# A nanobody against Pseudomonas methionyl-tRNA formyltransferase

The target was methionyl-tRNA formyltransferase from Pseudomonas, possibly a single domain of it.

Target sequence: MVYKQIIPAQDWYFVHPSAREGGDPVAYQLVCWAVREADGKDEIVGLIAPGLSDGKGITTVPPVQGRYLHREQLTEAELKVVSKR

Starting nanobody, numbered sequentially: QVQLVESGGGLVQAGDSLRLSCAASGRNFSFINMGWFRQALGKEREFVAVILLGDAFRYYTDSVKGRFTISRDNAKNTVYLQMNSLKPEDTAVYYCARFRSISSMRLDSEANVDYWGQGTQVTVSS

This is the structural model for those sequences.
């Protein structure tokens, strides 16, 4: 994957609802933002490091309906989820 | 309901500078992704600049890099486009836009814009 630009992200998250009704939200902390070309057009996407960080697990946020939120915009439930180890 | 109002367009000479303003209504402006598009006569509307993530990131189309600067003043709910070293090729109607905050934000796709301003004309004579 070739990125045209990598941009610092501090305290940004990608958040989407649980697939189960009544389940906790799913949240990923961004390691950075990235600009890439897709189908002849530029796009911005958040990058995450799911699981153990060893430099090989950096991926885009999942291709699901969700929102990018700053830490200041997170609900209490979302804050609890992102506080896990 | 969001309203976007552009101002600051006009007729200038090549090499001049001009500053466009976009006043936005609504809440939580500091984390809203805002940008500028332009449409020259007889052409498709094209991406110019975006300011994302508060003030963390600015991105420009290649033809304006180094000449145009996007900025925001969150206290005034306003986004600016400072246009320096203007060229006749910059002549267009300039539109302020608010981007949807979704998993992938295509910068040059109007499908990711949820609110448009009315547009302001910029004309650069040689």
């Amino acid at each position: 994957m070739v990125y045209k630009q990598i941009i610092p992200a501090q305290d940004w998250y990608f958040v989407h609802p649980s697939a189960r009704e009544g389940g906790d939200p799913v949240a990923y902390q961004l390691v950075c933002w990235a600009v890439r070309e897709a189908d002849g057009k530029d796009e911005i996407v958040g990058l995450i490091a799911p699981g153990l960080s060893d430099g090989k697990g950096i991926t885009t946020v999942p291709p699901v309906q969700g929102r990018y939120l700053h830490r200041e915009q997170l609900t209490e439930a979302e804050l609890k989820v992102v506080s896990k180890r | 309901q969001v309203q976007l109002v552009e101002s600051g367009g006009g007729l200038v000479q090549a090499g001049d500078s001009l500053r466009l303003s976009c006043a936005a209504s609504g809440r939580n402006f500091s984390f809203i992704n805002m940008g500028w598009f332009r449409q020259a006569l007889g052409k498709e509307r094209e991406f110019v600049a975006v300011i994302l993530l508060g003030d963390a990131f600015r991105y420009y189309t290649d033809s304006v890099k180094g000449r145009f600067t996007i900025s925001r003043d969150n206290a005034k709910n306003t986004v600016y486009l400072q246009m320096n070293s203007l060229k006749p090729e910059d002549t267009a109607v300039y539109y302020c836009a608010r981007f949807r905050s979704i998993s992938s934000m295509r910068l040059d796709s109007e499908a990711n814009v949820d609110y448009w301003g009315q547009g302001t004309q910029v004309t650069v004579s040689s």

All structures and binding effects here came from computation, not from measurement.

## The CDR loops

The first step made M105Q in CDR3. The starting binder could not be placed reliably on the target, so Met105 had no known partners. With this mutation, binding was predicted to stay about the same. The placement remained uncertain, and the start stayed the running best.

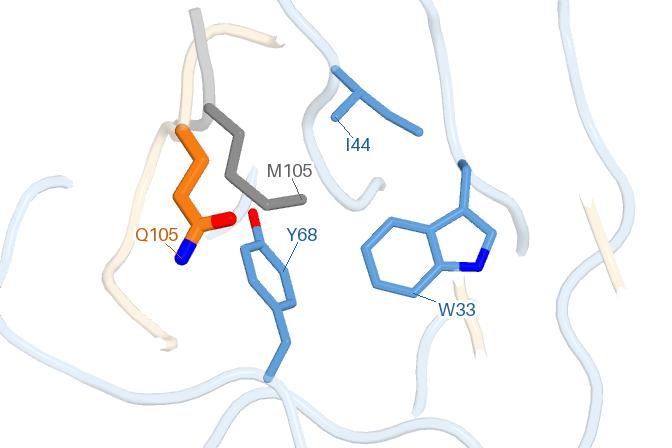
M105Q near target Trp33, Ile44 and Tyr68, with the old side chain gray, the new one orange and target residues blue. Each close-up shows one of several predicted models, with close polar atoms joined by dashes; some don't hold up in repeat predictions, and the text doesn't count them.

Next came L53M+M105N, in CDR2 and CDR3, again at positions without defined contacts. The binder was expected to bind equally well, and the pair was set aside. Met53 did settle against target Trp12 and Trp33, while Asn105 touched target Glu43 and Val45 and formed a backbone hydrogen bond with Ile44. These contacts did not explain the lack of a gain.

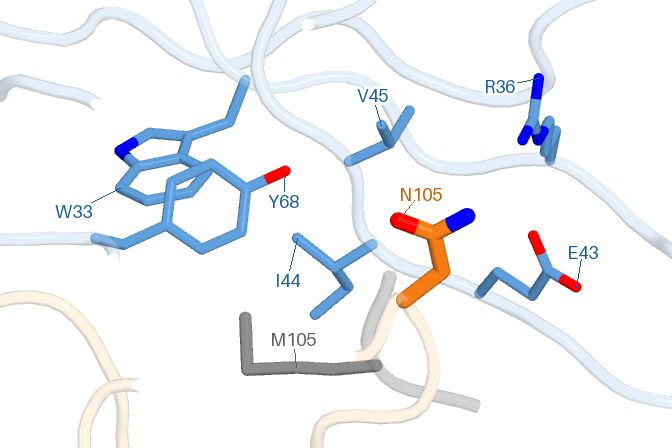
M105N with target Trp33, Glu43, Ile44, Val45 and Tyr68.

N28F+F57Y changed one CDR1 and one CDR2 residue of the same unplaced starting binder. Our calculations indicated that the pair favored complex formation, and it became the running best. Phe28 lay against target Glu72 and Gln73, and Tyr57 against target Ile7, Val35 and Ile44. Rings at two separate patches may have helped fix the orientation, though neither mutation was tested alone.

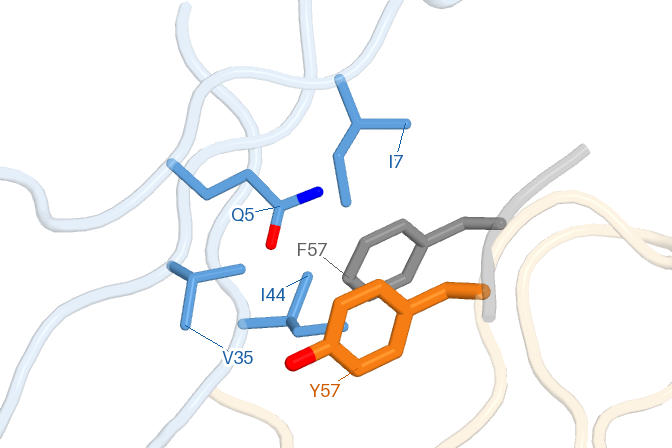
F57Y with target Gln5, Ile7, Val35 and Ile44.

## The target's helix and the loops around it

F28Y+A56L altered Phe28, on the target's helical Glu72 and Gln73, and Ala56, which only grazed target Ile7. The modelled binder appeared to bind just as tightly, and neither mutation was kept. Tyr28 held only Gln73, Leu56 made firmer contact with Ile7, and binder Ser101 stopped packing against target Tyr68. Small gains and losses may have cancelled.

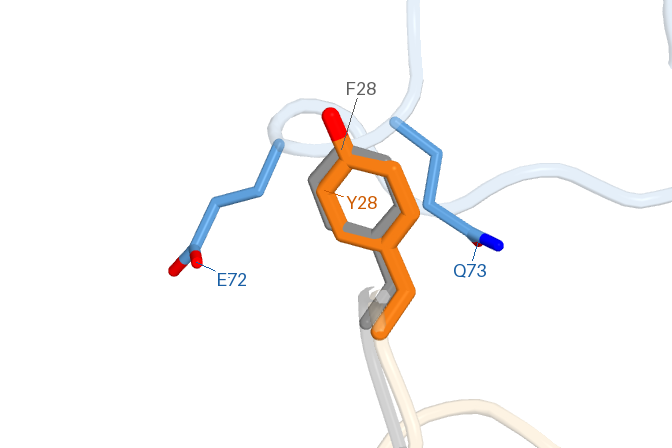
F28Y with target Glu72 and Gln73.

Y59Q+R106Q replaced CDR2's Tyr59, which brushed target Asp42, and CDR3's Arg106, which formed salt bridges with target Asp39 and Glu43. Predicted affinity was on a par with the running best, which stayed in place. Gln59 hydrogen-bonded to Asp42 and Gln106 rested on Glu43. Either the new bond compensated, or the salt bridges had been worth little, as is common near solvent.

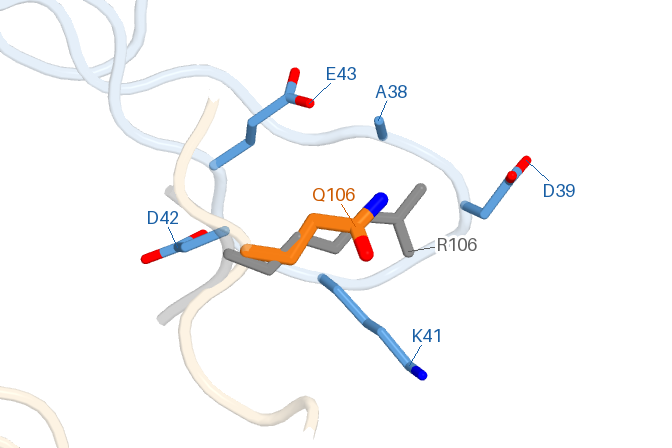
R106Q with target Asp39, Lys41, Asp42 and Glu43.

F28G removed the ring that covered target Glu72 and Gln73. Binding was predicted to weaken, so Phe28 stayed. Gly28 hardly reached Gln73. Since tyrosine had been tolerated, the position seemed to benefit from a broad side chain against the helix.

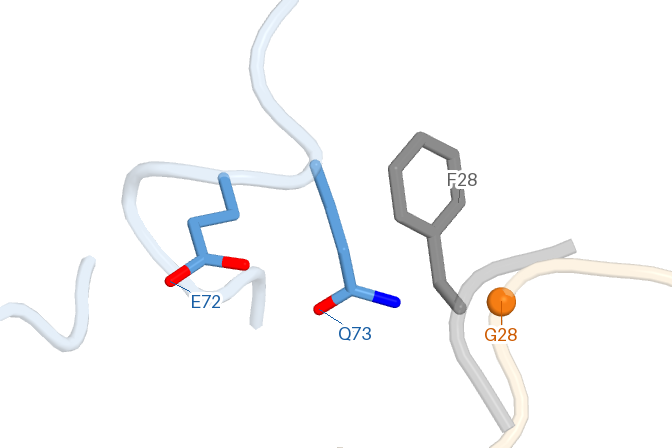
F28G with target Glu72 and Gln73.

## The tryptophan patch and the strand at Glu43

L53F changed a CDR2 leucine that sat against target Ile7 and Trp33. The binder was expected to bind better, and this became the running best. Phe53 reached target Trp12, Trp33, Ile44 and Tyr68, while binder Met105 gave up its packing against the last three. A flat ring probably filled this largely aromatic patch better than leucine and methionine had together.

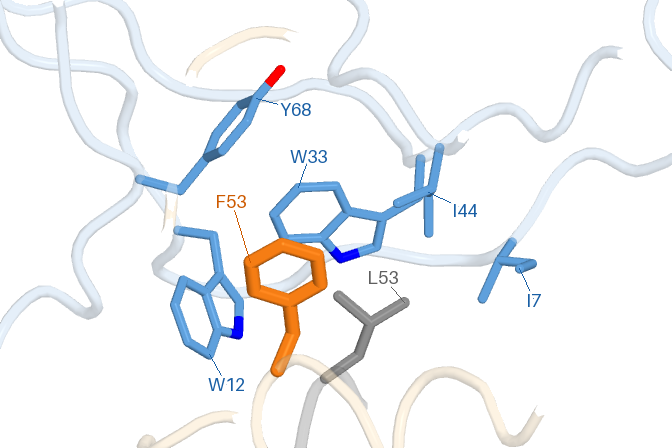
L53F with target Ile7, Trp12, Trp33, Ile44 and Tyr68.

S104V replaced a CDR3 serine that hydrogen-bonded to target Glu43. The calculations indicated that it was neutral toward complex formation, and it was not adopted at this step. Val104 leaned on Glu43 instead, and binder Ser101 gained a hydrogen bond to the backbone of target Tyr68. The exchange was apparently even.

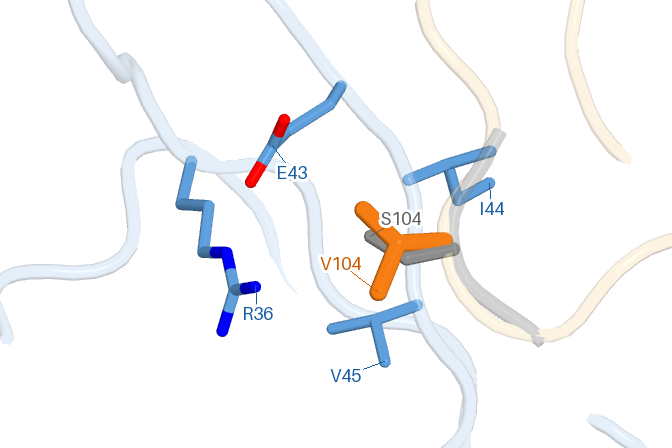
S104V with target Arg36, Glu43, Ile44 and Val45.

## Trp12, the helix and Lys41

In F31L+D108W, CDR1's Phe31 had been touching target Trp12, His70, Glu72 and Gln73, and CDR3's Asp108 had formed a salt bridge with target Lys41. In the model, the binder appeared to bind less tightly, and the pair was dropped.

Leu31 lost Glu72. Trp108 spread over target Lys41, Asp42 and Glu43 and hydrogen-bonded to Asp42's backbone, and binder Arg106 regained its salt bridge with target Asp39. However, binder Phe53 lost target Ile44 and Tyr68, and binder Leu107 lost its backbone bond with Asp42. Either mutation could have disturbed the fit.

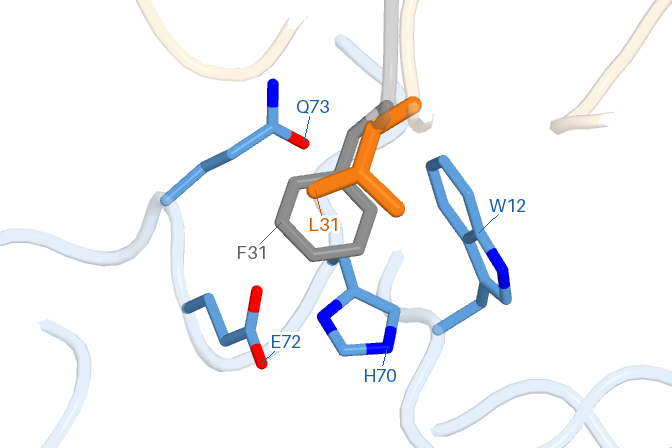
F31L with target Trp12, His70, Glu72 and Gln73.

R106S+D108E changed two binder residues that now rested on target Lys41, including the one making the salt bridge. The prediction was parity in affinity with the running best, so nothing was carried forward. Ser106 only skimmed target Asp42 and Glu43, and Glu108 found no lasting partner. The Lys41 contacts therefore seemed dispensable.

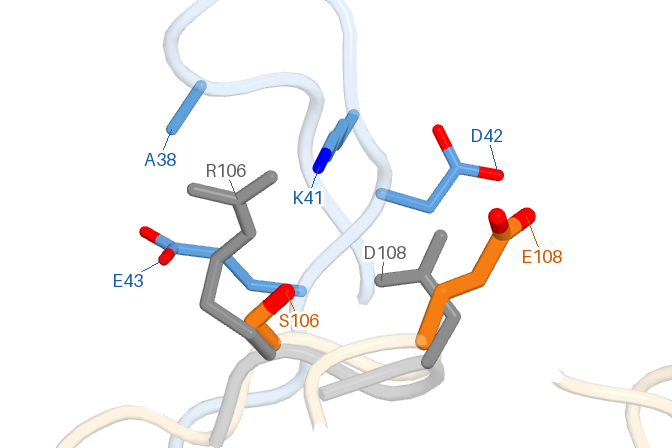
R106S and D108E with target Ala38, Lys41, Asp42 and Glu43.

F31G took away the side chain that spanned target Trp12, His70, Glu72 and Gln73. Binding was computed to weaken, and Phe31 was retained. Gly31 kept only faint contact with Trp12 and Gln73. In the binder, Phe29 replaced Phe28 on target Gln73 and Ser30 hydrogen-bonded to target Glu72, but this evidently did not make up for the missing ring.

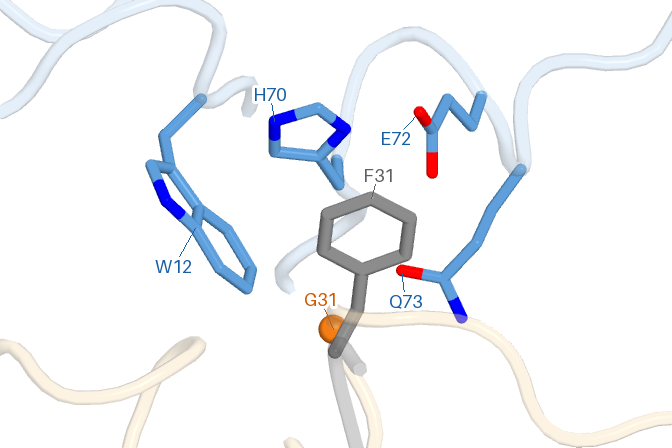
F31G with target Trp12, His70, Glu72 and Gln73.

## CDR3 and the flanking CDR1 contacts

F99L+S104V combined a change at CDR3's Phe99, which had no persistent target contact, with another at Ser104, still hydrogen-bonded to target Glu43. The binder was predicted to bind better, and the pair entered the running best.

Val104 now packed against target Glu43 and Val45, and binder Leu107 also reached Glu43. Binder Ser101 swapped one kind of hydrogen bond to target Tyr68's backbone for another. Leu99 made no stable contact either. Because S104V alone had been neutral, the gain seemed to require F99L, perhaps through an effect on loop shape.

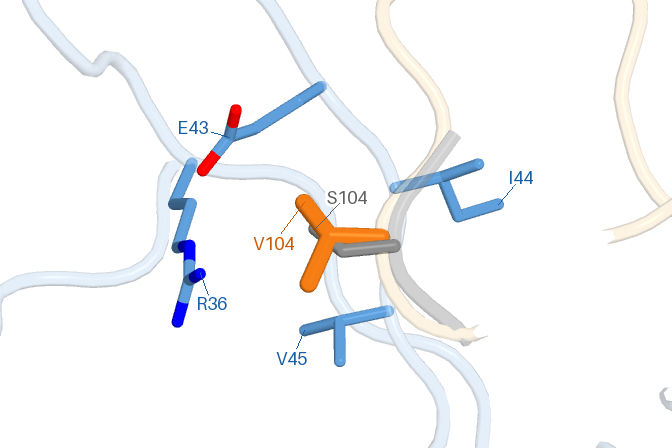
S104V, made alongside F99L, with target Arg36, Glu43, Ile44 and Val45.

S30R+I102P replaced Ser30, which had no regular target partner, and Ile102, which grazed target Gly66 and Tyr68. Our calculations indicated that these mutations favored complex formation, and both were carried forward. Arg30 formed a salt bridge with target Glu72. Pro102 touched as lightly as isoleucine had, but binder Ser101 regained its backbone-to-backbone bond with target Tyr68. The charge pair, a stiffer CDR3, or both could have been responsible.

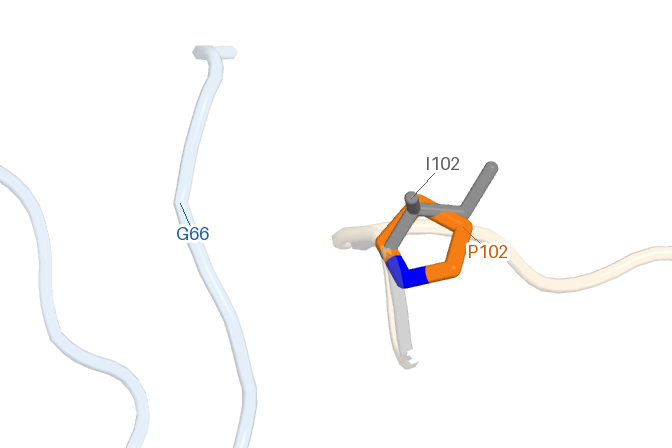
I102P beside target Gly66.

## The aromatic contacts and backbone pairings

F53V+R106L changed Phe53, nestled among target Trp12, Trp33, Ile44 and Tyr68, and Arg106, on target Lys41. The modelled binder appeared to bind less tightly, and the running best stood. Val53 reached only Trp33, and Leu106 lay on target Glu43. Binder Leu52, Tyr57 and Met105 picked up contacts, but binder Tyr59 and Leu107 lost hydrogen bonds to target Asp42. Earlier pairs had replaced Arg106 without apparent cost, making the lost ring the likelier cause.

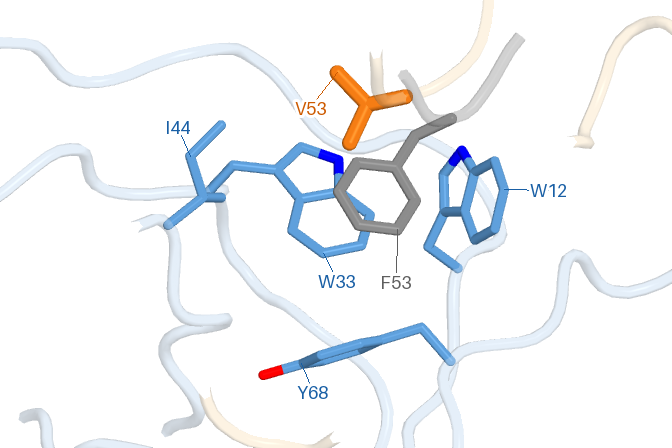
F53V with target Trp12, Trp33, Ile44 and Tyr68.

F31P put proline in place of the phenylalanine on target Trp12, His70, Glu72 and Gln73. The predicted result was a loss in affinity relative to the running best, and it was discarded. Pro31 kept those partners except Glu72. Like leucine and glycine, it probably covered the patch less fully than an aromatic ring.

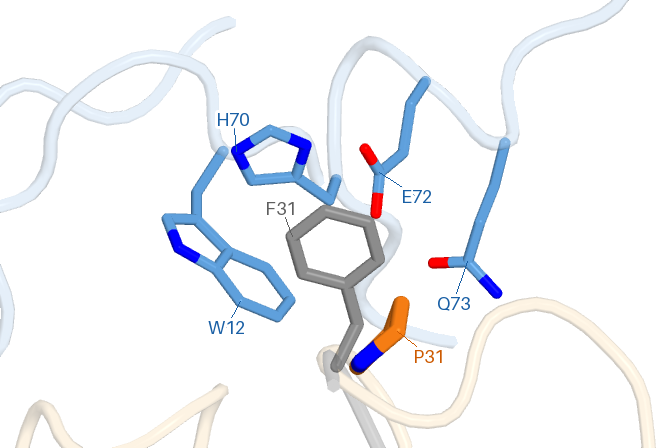
F31P with target Trp12, His70, Glu72 and Gln73.

S101E+L107G altered two CDR3 residues. Ser101 packed against target Tyr68 and hydrogen-bonded to its backbone, while Leu107 paired backbones with target Asp42 and lay across Asp42, Glu43 and Ile44. Binding was predicted to weaken sharply, and neither mutation was kept.

Glu101 traded its Tyr68 contacts for a salt bridge with target Arg67, and Gly107 had no sustained contact. Binder Tyr57 took over from Tyr59 in hydrogen-bonding to target Asp42. CDR3 had probably lost its grip on two strands at once, though each mutation's share was unclear.

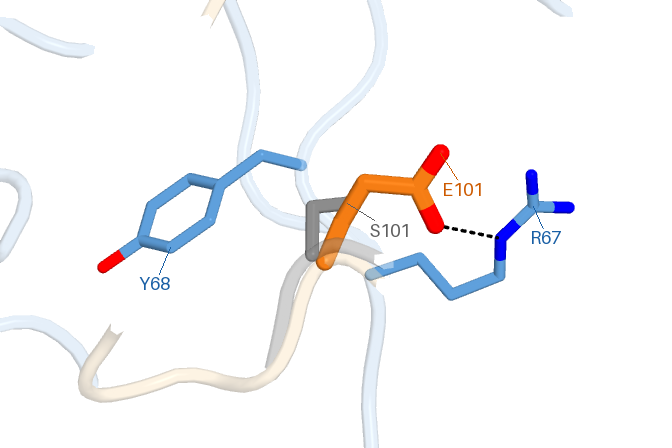
S101E with target Arg67 and Tyr68.

F28N+Y57Q replaced Phe28, by then resting only on target Gln73, and Tyr57, on target Ile7, Val35 and Ile44. The binder was expected to bind worse, and the pair was rejected. Asn28 made no lasting contact, and Gln57 kept only Ile7. Smaller polar side chains presumably left both patches poorly covered.

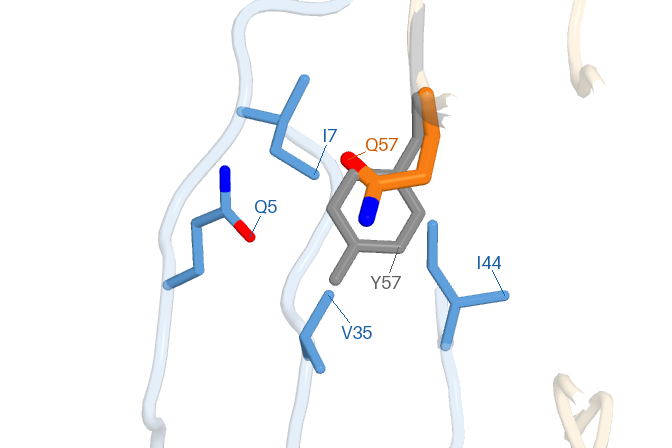
Y57Q with target Gln5, Ile7, Val35 and Ile44.

## What this target wants from a binder

The best design carried N28F+S30R+L53F+F57Y+F99L+I102P+S104V. It had a confidently modelled interface and was predicted to bind far better than the start.

Final sequence: QVQLVESGGGLVQAGDSLRLSCAASGRFFRFINMGWFRQALGKEREFVAVILFGDAYRYYTDSVKGRFTISRDNAKNTVYLQMNSLKPEDTAVYYCARLRSPSVMRLDSEANVDYWGQGTQVTVSS

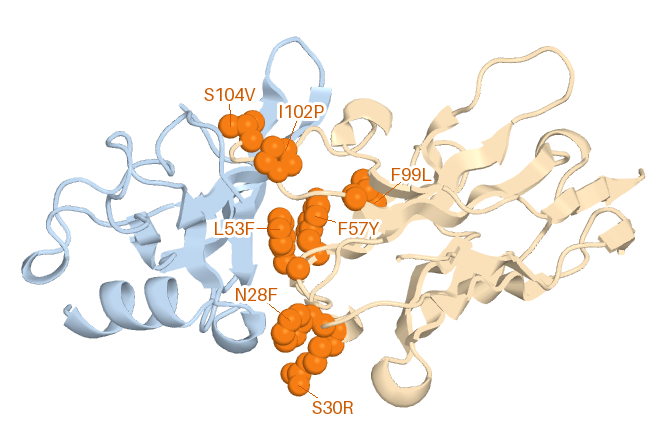
The final complex, with the target pale blue, the binder pale orange and side chains that differ from the start as orange spheres.

The predictions favored aromatic side chains at four binder positions. Single mutations supported Phe53 among target Trp12, Trp33, Ile44 and Tyr68, Phe31 between target Trp12 and the helix, and Phe28 on target Gln73. Tyr57, over the target's hydrophobic Ile7, Val35 and Ile44, was supported only by paired mutations.

They also favored a CDR3 that paired with the target's backbone, through binder Ser101 at Tyr68, Met105 at Ile44 and Leu107 at Asp42. A small polar residue at 101 and a hydrophobic one at 107 looked safest. Leu99 with Val104, and Pro102 with a positive Arg30 facing target Glu72, were favored as pairs.

Binder positions 106 and 108 looked more forgiving, since their salt bridges could be lost with little predicted change. The calculations argued against shrinking the aromatic side chains, and most strongly against giving up both ends of CDR3's backbone pairing, even in return for a new salt bridge.